We begin with a minibinder of 74 residues, set against the UPF0292 protein ENF24_05580 from Methanosarcinales.

The target sequence, possibly a single domain: MTAKIKDGVRRYEQIEQVLEEMRRESDCGAVIVVEGKNDVSALRNLGIRGAIKSLSGQSLLHLADTLAYDYDSVIILTDWDRKGDELSSRIAIYLQAHGTTTDTALRAWLKKLVRKDIKDVQGLDTYLLKLRQDIIKYVR

The starting design: SNEGIKLEPENIRNPGDNYTVYSILVKDKDGNWIKLAKDVIFDPKTGTFDQNGTEFTLEELKTLLSVASRILAQ

Co-folded model of the target and the binder:
Amino acid sequence: MTAKIKDGVRRYEQIEQVLEEMRRESDCGAVIVVEGKNDVSALRNLGIRGAIKSLSGQSLLHLADTLAYDYDSVIILTDWDRKGDELSSRIAIYLQAHGTTTDTALRAWLKKLVRKDIKDVQGLDTYLLKLRQDIIKYVR
Amino acid sequence: SNEGIKLEPENIRNPGDNYTVYSILVKDKDGNWIKLAKDVIFDPKTGTFDQNGTEFTLEELKTLLSVASRILAQ
Repeated sequence: MTAKIKDGVRRYEQIEQVLEEMRRESDCGAVIVVEGKNDVSALRNLGIRGAIKSLSGQSLLHLADTLAYDYDSVIILTDWDRKGDELSSRIAIYLQAHGTTTDTALRAWLKKLVRKDIKDVQGLDTYLLKLRQDIIKYVR
Repeated sequence: SNEGIKLEPENIRNPGDNYTVYSILVKDKDGNWIKLAKDVIFDPKTGTFDQNGTEFTLEELKTLLSVASRILAQ
């Protein structure tokens, strides 16, 4: 279903603003936490150059403890479903209790913008390609 | 940046109307102005622009064109 062009343009611009802030925080040393390897690949395609850690193959508590020890700043970017919401909350509580700066706002903004269309981070790069194509098709 | 986008009046006007029709130009990496869109109609009574049958405020139109320009530059 195609949204009105005005809504699509606004959504695209807002997603790009969130991604640019994420790139800035990542470039300044924040680690991004995702659920799986395909999420890492999607973020690399979106220009994230800093550290990304996935939950794949390890327990939540082990990862959160490692993050608290190794990093001063963490961006949580788990999937936008119920499990991802729970993981985000649990990791954030642990990190905040250990004095680690924790960003959950970027995930919340992305969720608001995309959750009707995609549920996971791995789909984000393809989703943006579709929005770009729709906008150019409209202008031409 | 707005420095790479401009509105240029088109030579064709409707007789008897106060509407202005614009082409939209964007500057490429070599500094050349290229046409992104045409037939954008400004209605001075409402202060709005019509692009492909959708009515935009100036702010909304600037957003559309800025986004389109950035996509095309990549």

Every structure and effect we discuss is a model's prediction, plausible but untested by experiment.

The binder lies across helices from both ends of the target chain. Its own helix places Leu64, Val67, Ala68, Ile71 and Leu72 on a largely hydrophobic surface that includes the target's Val9, Tyr12, Ile135, Ile136 and Val139. Nearby, binder residues Gln51, Asn52 and Thr54 hydrogen-bond with the target's Tyr138, while Glu60 and Arg70 form salt bridges to the target's Lys6 and Glu13, respectively.

Each round makes substitutions in the binder and compares the result with the best design so far, the incumbent.

## Round 1: N52P

Set against the incumbent, N52P is predicted to bind far worse. Asn52, in a binder loop, rests against the target's Tyr138 and hydrogen-bonds to its backbone. Proline cannot donate that bond and restricts the loop's shape, either of which may explain why the variant finds no reliable placement.

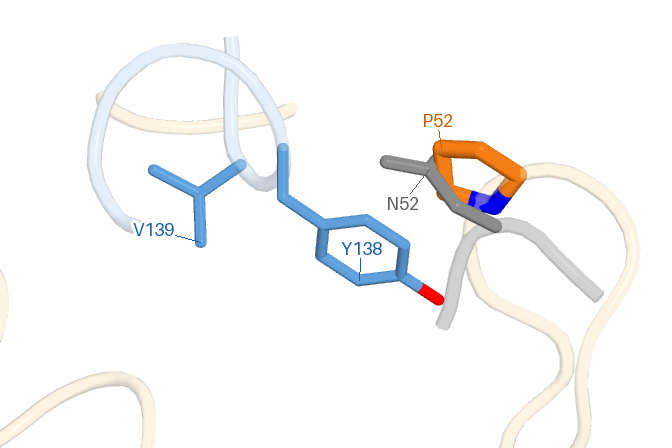
N52P near the target's Tyr138 and Val139, with the old side chain gray, the new one orange and target residues blue. Throughout, dashed lines are the polar contacts of just the one model drawn; the discussion ignores those that don't recur across predictions.

## Round 2: N52S+L72R

With N52S+L72R installed, we expect a far weaker binder, and its position is uncertain. Serine may be too short for asparagine's bond to Tyr138, while arginine puts a charge where the helix's Leu72 touches the target's Ile136. Either could be responsible.

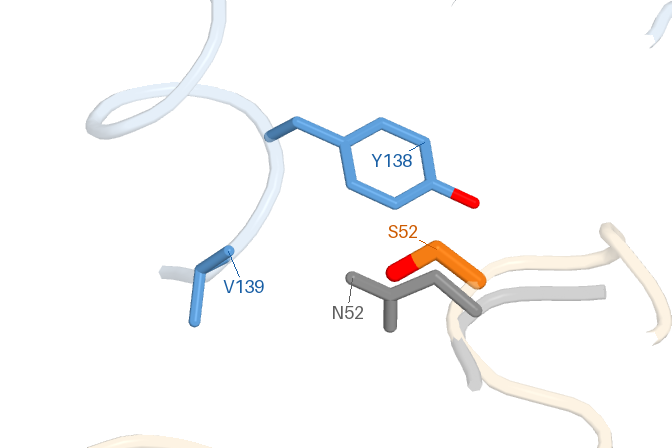
N52S beside the target's Tyr138 and Val139.

## Round 3: N52D

N52D versus the incumbent: predicted to be worse. Aspartate is nearly the shape of asparagine, yet it keeps no lasting contact with the target. It lacks the amide's hydrogen-bond donor, which is presumably what the backbone of Tyr138 needs.

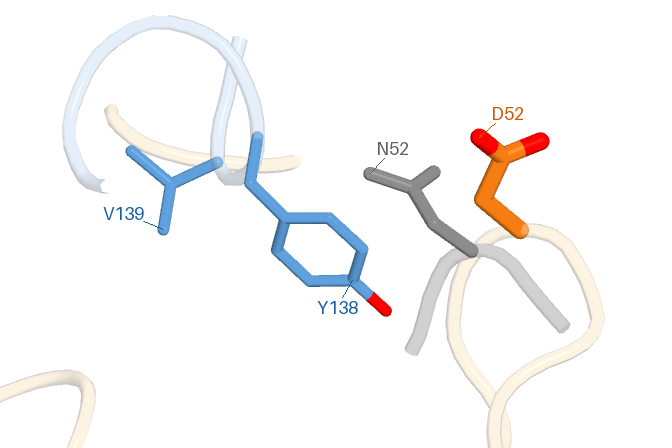
N52D with the target's Tyr138 and Val139.

## Round 4: A68Q

The A68Q variant is expected to bind far worse. Ala68, on the binder's helix, sits against the target's Val139. Glutamine brings a polar amide to that greasy spot, a plausible mismatch, although the model cannot place this variant confidently enough to show it.

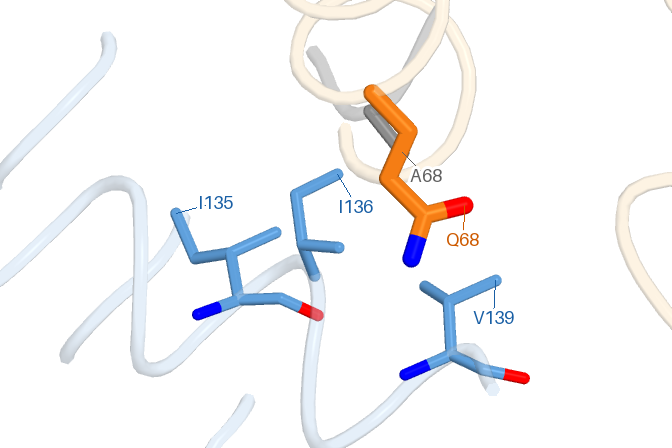
A68Q, overlaid on the earlier design's pose, with the target's Ile135, Ile136 and Val139.

## Round 5: L36F+L64E

Compared with the incumbent, L36F+L64E is judged far worse in predicted binding, with no dependable pose. Both original leucines touch the target's Val139, and Leu64 also meets Tyr138. Burying glutamate there looks costly, but phenylalanine could also crowd the loop at 36.

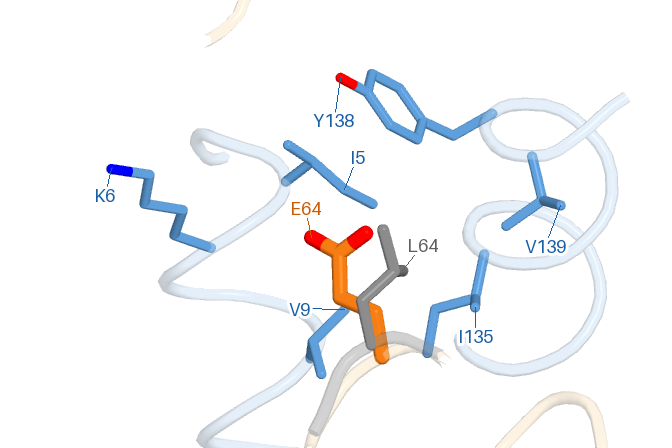
L64E, superimposed on the earlier pose, among the target's Ile5, Lys6, Val9, Ile135, Tyr138 and Val139.

## Round 6: I71Y

With I71Y in place, the model expects an inferior binder. The helix's Ile71 nestles among the target's Tyr12, Arg132, Ile135 and Ile136. A tyrosine ring may be too large for that niche, though the variant's placement is too uncertain to tell.

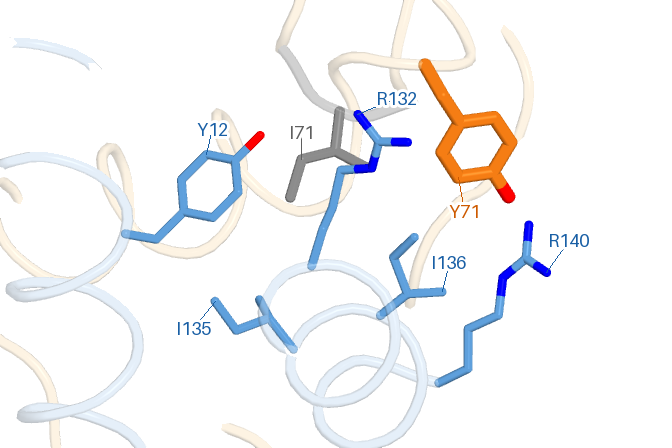
I71Y amid the target's Tyr12, Arg132, Ile135, Ile136 and Arg140.

## Round 7: E60A+R70M

For E60A+R70M, the prediction is much weaker binding, and no clear pose emerges. These helix substitutions remove the charges that pair Glu60 with the target's Lys6 and Arg70 with its Glu13. Charge pairing may help position the helix, but we cannot separate the two losses.

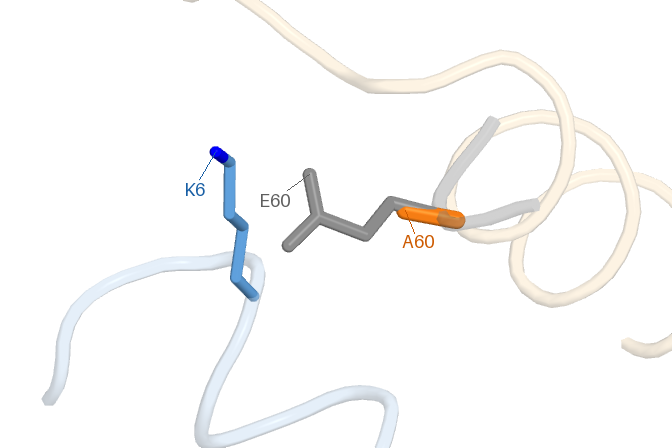
E60A, laid over the earlier design's pose, with the target's Lys6.

## Round 8: A37S+A68L

The A37S+A68L variant is predicted to bind better. In the loop, Ser37 settles against the target's Val139, which alanine only grazed. On the helix, Leu68 offers that same valine more hydrophobic surface than alanine does.

Around them, the binder's Asn52 adds a bond through its own backbone to Tyr138, and Thr54 reaches the target's Lys6. Phe56 and Leu64 release Tyr138, and Val67 leaves Ile135. A snugger enclosure of Val139 may explain the gain, and both substitutions carry forward.

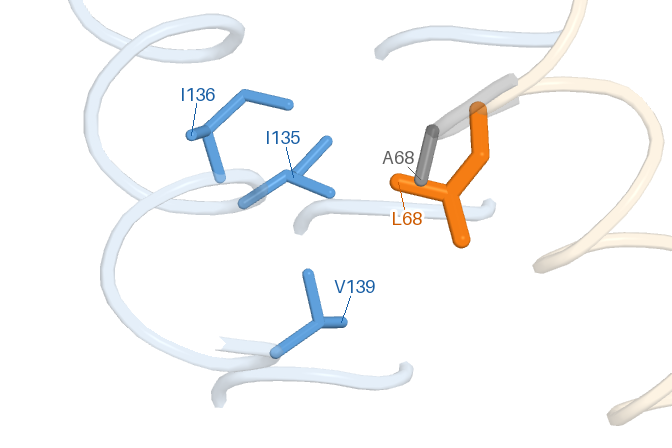
A68L facing the target's Ile135, Ile136 and Val139.

## Round 9: N52D

Tested against the new incumbent, N52D comes out worse in the model. Asparagine's hydrogen bonds to Tyr138 vanish, and aspartate only brushes that residue. The binder's Lys38 and Gln51 pick up contacts with the tyrosine, apparently without compensating, and Leu64 slips off Val139.

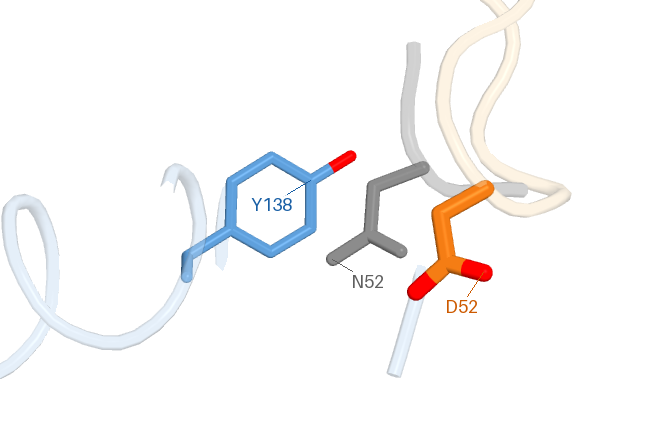
N52D next to the target's Tyr138.

## Round 10: F56W+L64V

With F56W+L64V, we expect a poorer binder. On its strand, Trp56 keeps phenylalanine's contact with the target's Lys6 and adds Ile5. The shorter Val64 still touches Val9 but no longer reaches Val139. That lost packing could outweigh both tryptophan's reach and a new bond from Ser37 to Val139's backbone, or the larger ring may itself fit badly.

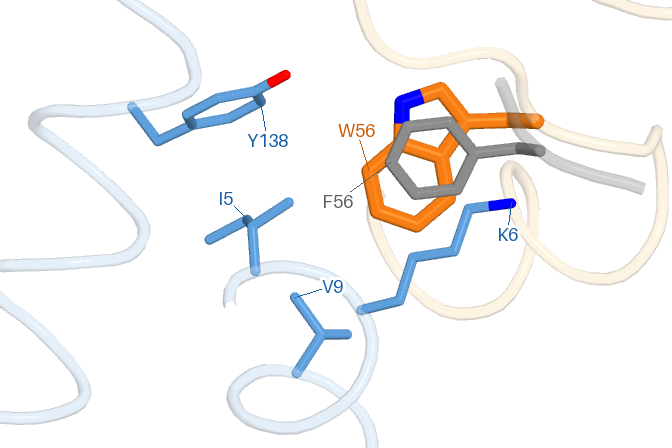
F56W with the target's Ile5, Lys6, Val9 and Tyr138.

## Round 11: V26E

V26E against the incumbent: computed to bind better. Val26, on a binder strand, makes no sustained contact with the target. Glutamate is longer and negatively charged, and it forms a salt bridge with Arg140, the target's last residue. That new pairing is the likely reason, and Glu26 joins the incumbent.

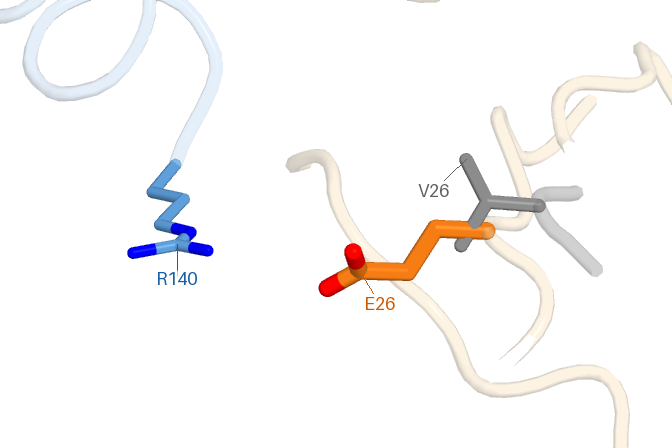
V26E and the target's Arg140.

## Round 12: I71L

The I71L variant is predicted to bind less well. Leucine touches the same target residues as isoleucine, Tyr12, Arg132, Ile135 and Ile136, and even adds a hydrogen bond from its backbone to Arg132. The contacts do not explain the loss; perhaps isoleucine's branching fits more closely.

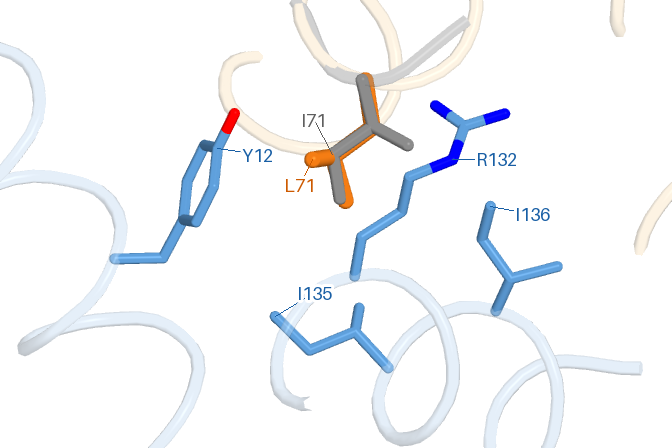
I71L surrounded by the target's Tyr12, Arg132, Ile135 and Ile136.

## Round 13: N18T+Q51L

When N18T+Q51L meets the incumbent, its predicted binding is better. Loop position 18 has no persistent target contact with either side chain. On a strand, Gln51 hydrogen-bonds to Tyr138 and the backbone of Val139, and leucine trades those bonds for packing against Val139. Covering that valine may be the benefit, though neither substitution is tested alone. We keep both.

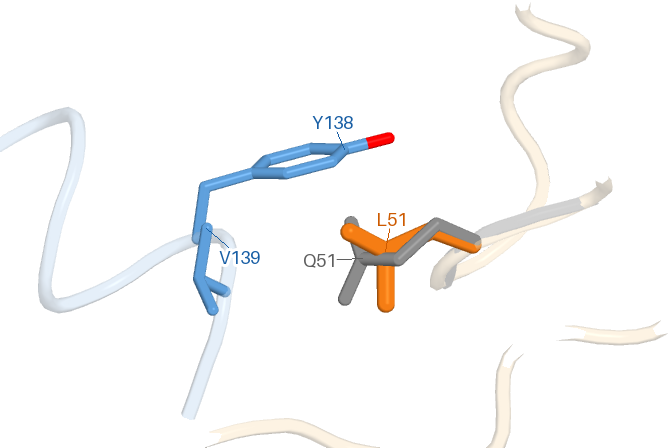
Q51L alongside the target's Tyr138 and Val139.

## Round 14: S37A+N52D

With S37A+N52D installed, the binder is expected to be weaker. Ala37 only skims Val139 and Arg140, while Asp52 leans on Tyr138 without asparagine's hydrogen bonds. The binder's Lys38, which in the incumbent bonds to the backbones of Val139 and Arg140, shifts to Tyr138. The hold on the target's tail seems to loosen.

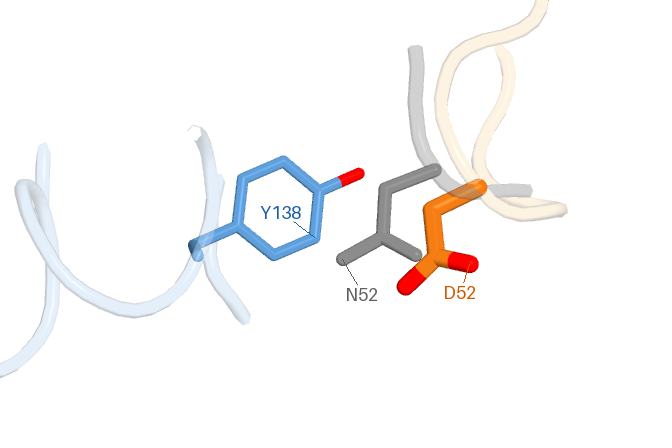
N52D by the target's Tyr138.

## Round 15: N52D+L68A

For N52D+L68A, the model returns about the same binding, so the incumbent stays. Asp52 again loses the bonds to Tyr138, and Ala68 makes only glancing contact with Ile135, Ile136 and Val139. Ser37, Lys38 and Leu51 find other hydrogen bonds to the target's tail, which may compensate. Still, similar shifts accompany the previous round's loss, so the contacts leave this tie largely unexplained.

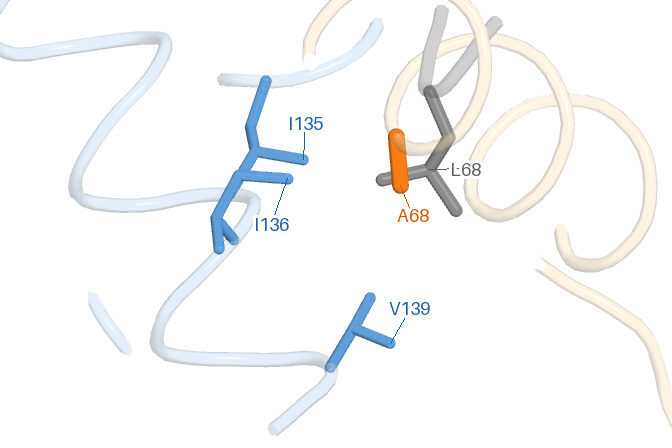
L68A opposite the target's Ile135, Ile136 and Val139.

## Round 16: V67I+L68K

The V67I+L68K variant is expected to bind far worse. Ile67 keeps the target's Tyr12 and gains Ile135, but gives up Val9 and Glu13. Lys68 still lies against Val139, bringing a charge to a hydrophobic patch, and Ser37 and Lys38 lose their hold on that valine. A dislike of polar groups at 68 would fit the glutamine result, though Ile67 may share the cost.

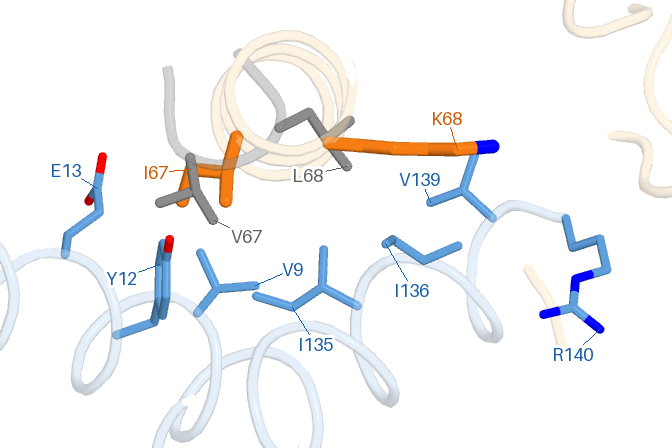
V67I+L68K with the target's Val9, Tyr12, Glu13, Ile135, Ile136, Val139 and Arg140.

## Round 17: D30N

Compared with the incumbent, D30N is predicted to bind about equally and is not kept. Neither aspartate nor asparagine at this loop position stays in touch with the target, so removing the charge presumably changes little.

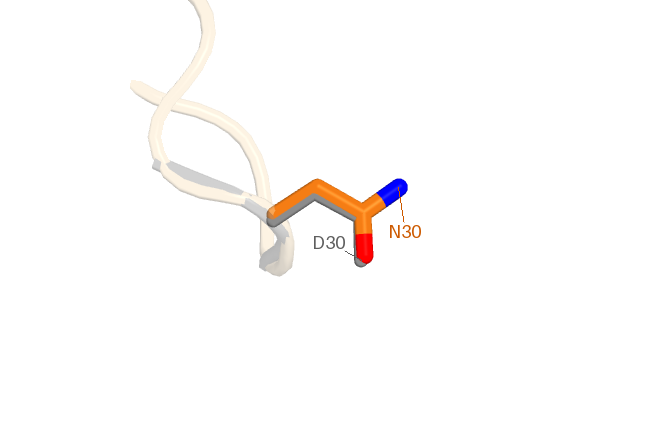
D30N, with no target residue close enough to draw.

## Round 18: E55K+E60Q

With E55K+E60Q, we expect an equivalent binder, and the incumbent stands. Strand position 55 bonds to the target's Lys6 through the binder's backbone, so the bond survives the charge reversal. Gln60 still lies against Lys6 and replaces the salt bridge with a hydrogen bond. A neutral polar partner seems sufficient here.

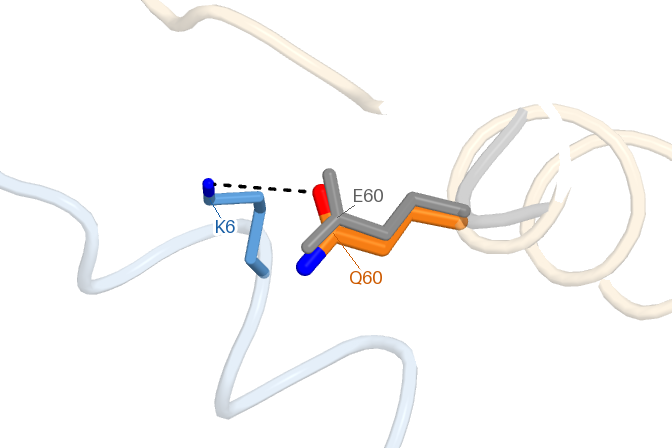
E60Q beside the target's Lys6.

## Round 19: S1D+D50E

S1D+D50E versus the incumbent: predicted to be about level, and not adopted. Neither the binder's first residue nor strand position 50 engages the target steadily, before or after. The backbone of Leu51 gains a hydrogen bond to Tyr138, without evident benefit.

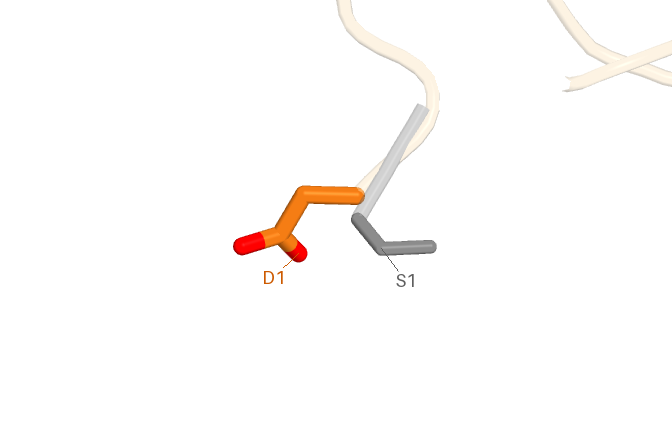
S1D, with no target residue near enough to show.

## What the target asks of a binder

The best design overall comes from round 13. It carries N18T+V26E+A37S+Q51L+A68L and is predicted to bind far better than the start, with a confidently modelled interface.

Its sequence is: SNEGIKLEPENIRNPGDTYTVYSILEKDKDGNWIKLSKDVIFDPKTGTFDLNGTEFTLEELKTLLSVLSRILAQ

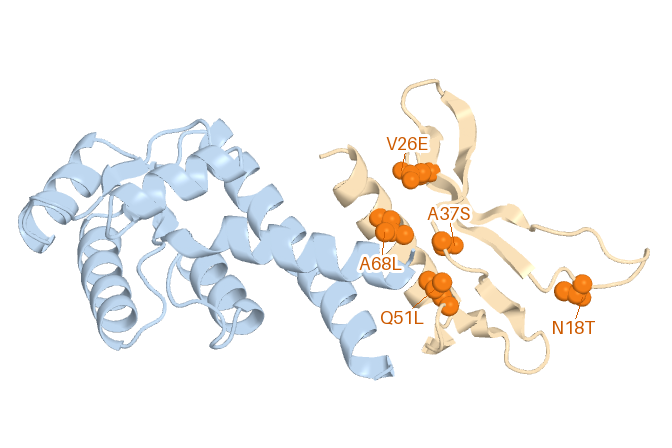
The whole final complex, with the target pale blue, the binder pale orange and side chains that differ from the start as orange spheres.

The predictions favor a mostly nonpolar collar around the target's Val139, made of the binder's Leu36, Leu51, Leu64 and Leu68, together with the small Ser37. Farther along the helix, Val67 covers the target's Val9 and Tyr12, and Leu72 meets Ile136. Between Tyr12, Arg132, Ile135 and Ile136, position 71 prefers isoleucine to either leucine or tyrosine.

Around that patch, the model favors matched polar groups. Asparagine at 52 bonds to the backbone of Tyr138, Lys38 holds the backbone of the target's tail, and glutamate at 26 pairs with Arg140. The target's Lys6 accepts glutamate or, alongside E55K, glutamine at 60. Arg70 faces the target's acidic residues, pairing with Glu20 in the final design.

The predictions discourage glutamine at 68 and proline at 52, and usually aspartate at 52 as well. With less certainty, since these changes come in pairs, they also disfavor charges at 64, 68 or 72, a shorter side chain at 64, and making both 60 and 70 nonpolar. The substitutions tried at 1, 30 and 50, which have no steady target contact, make little predicted difference.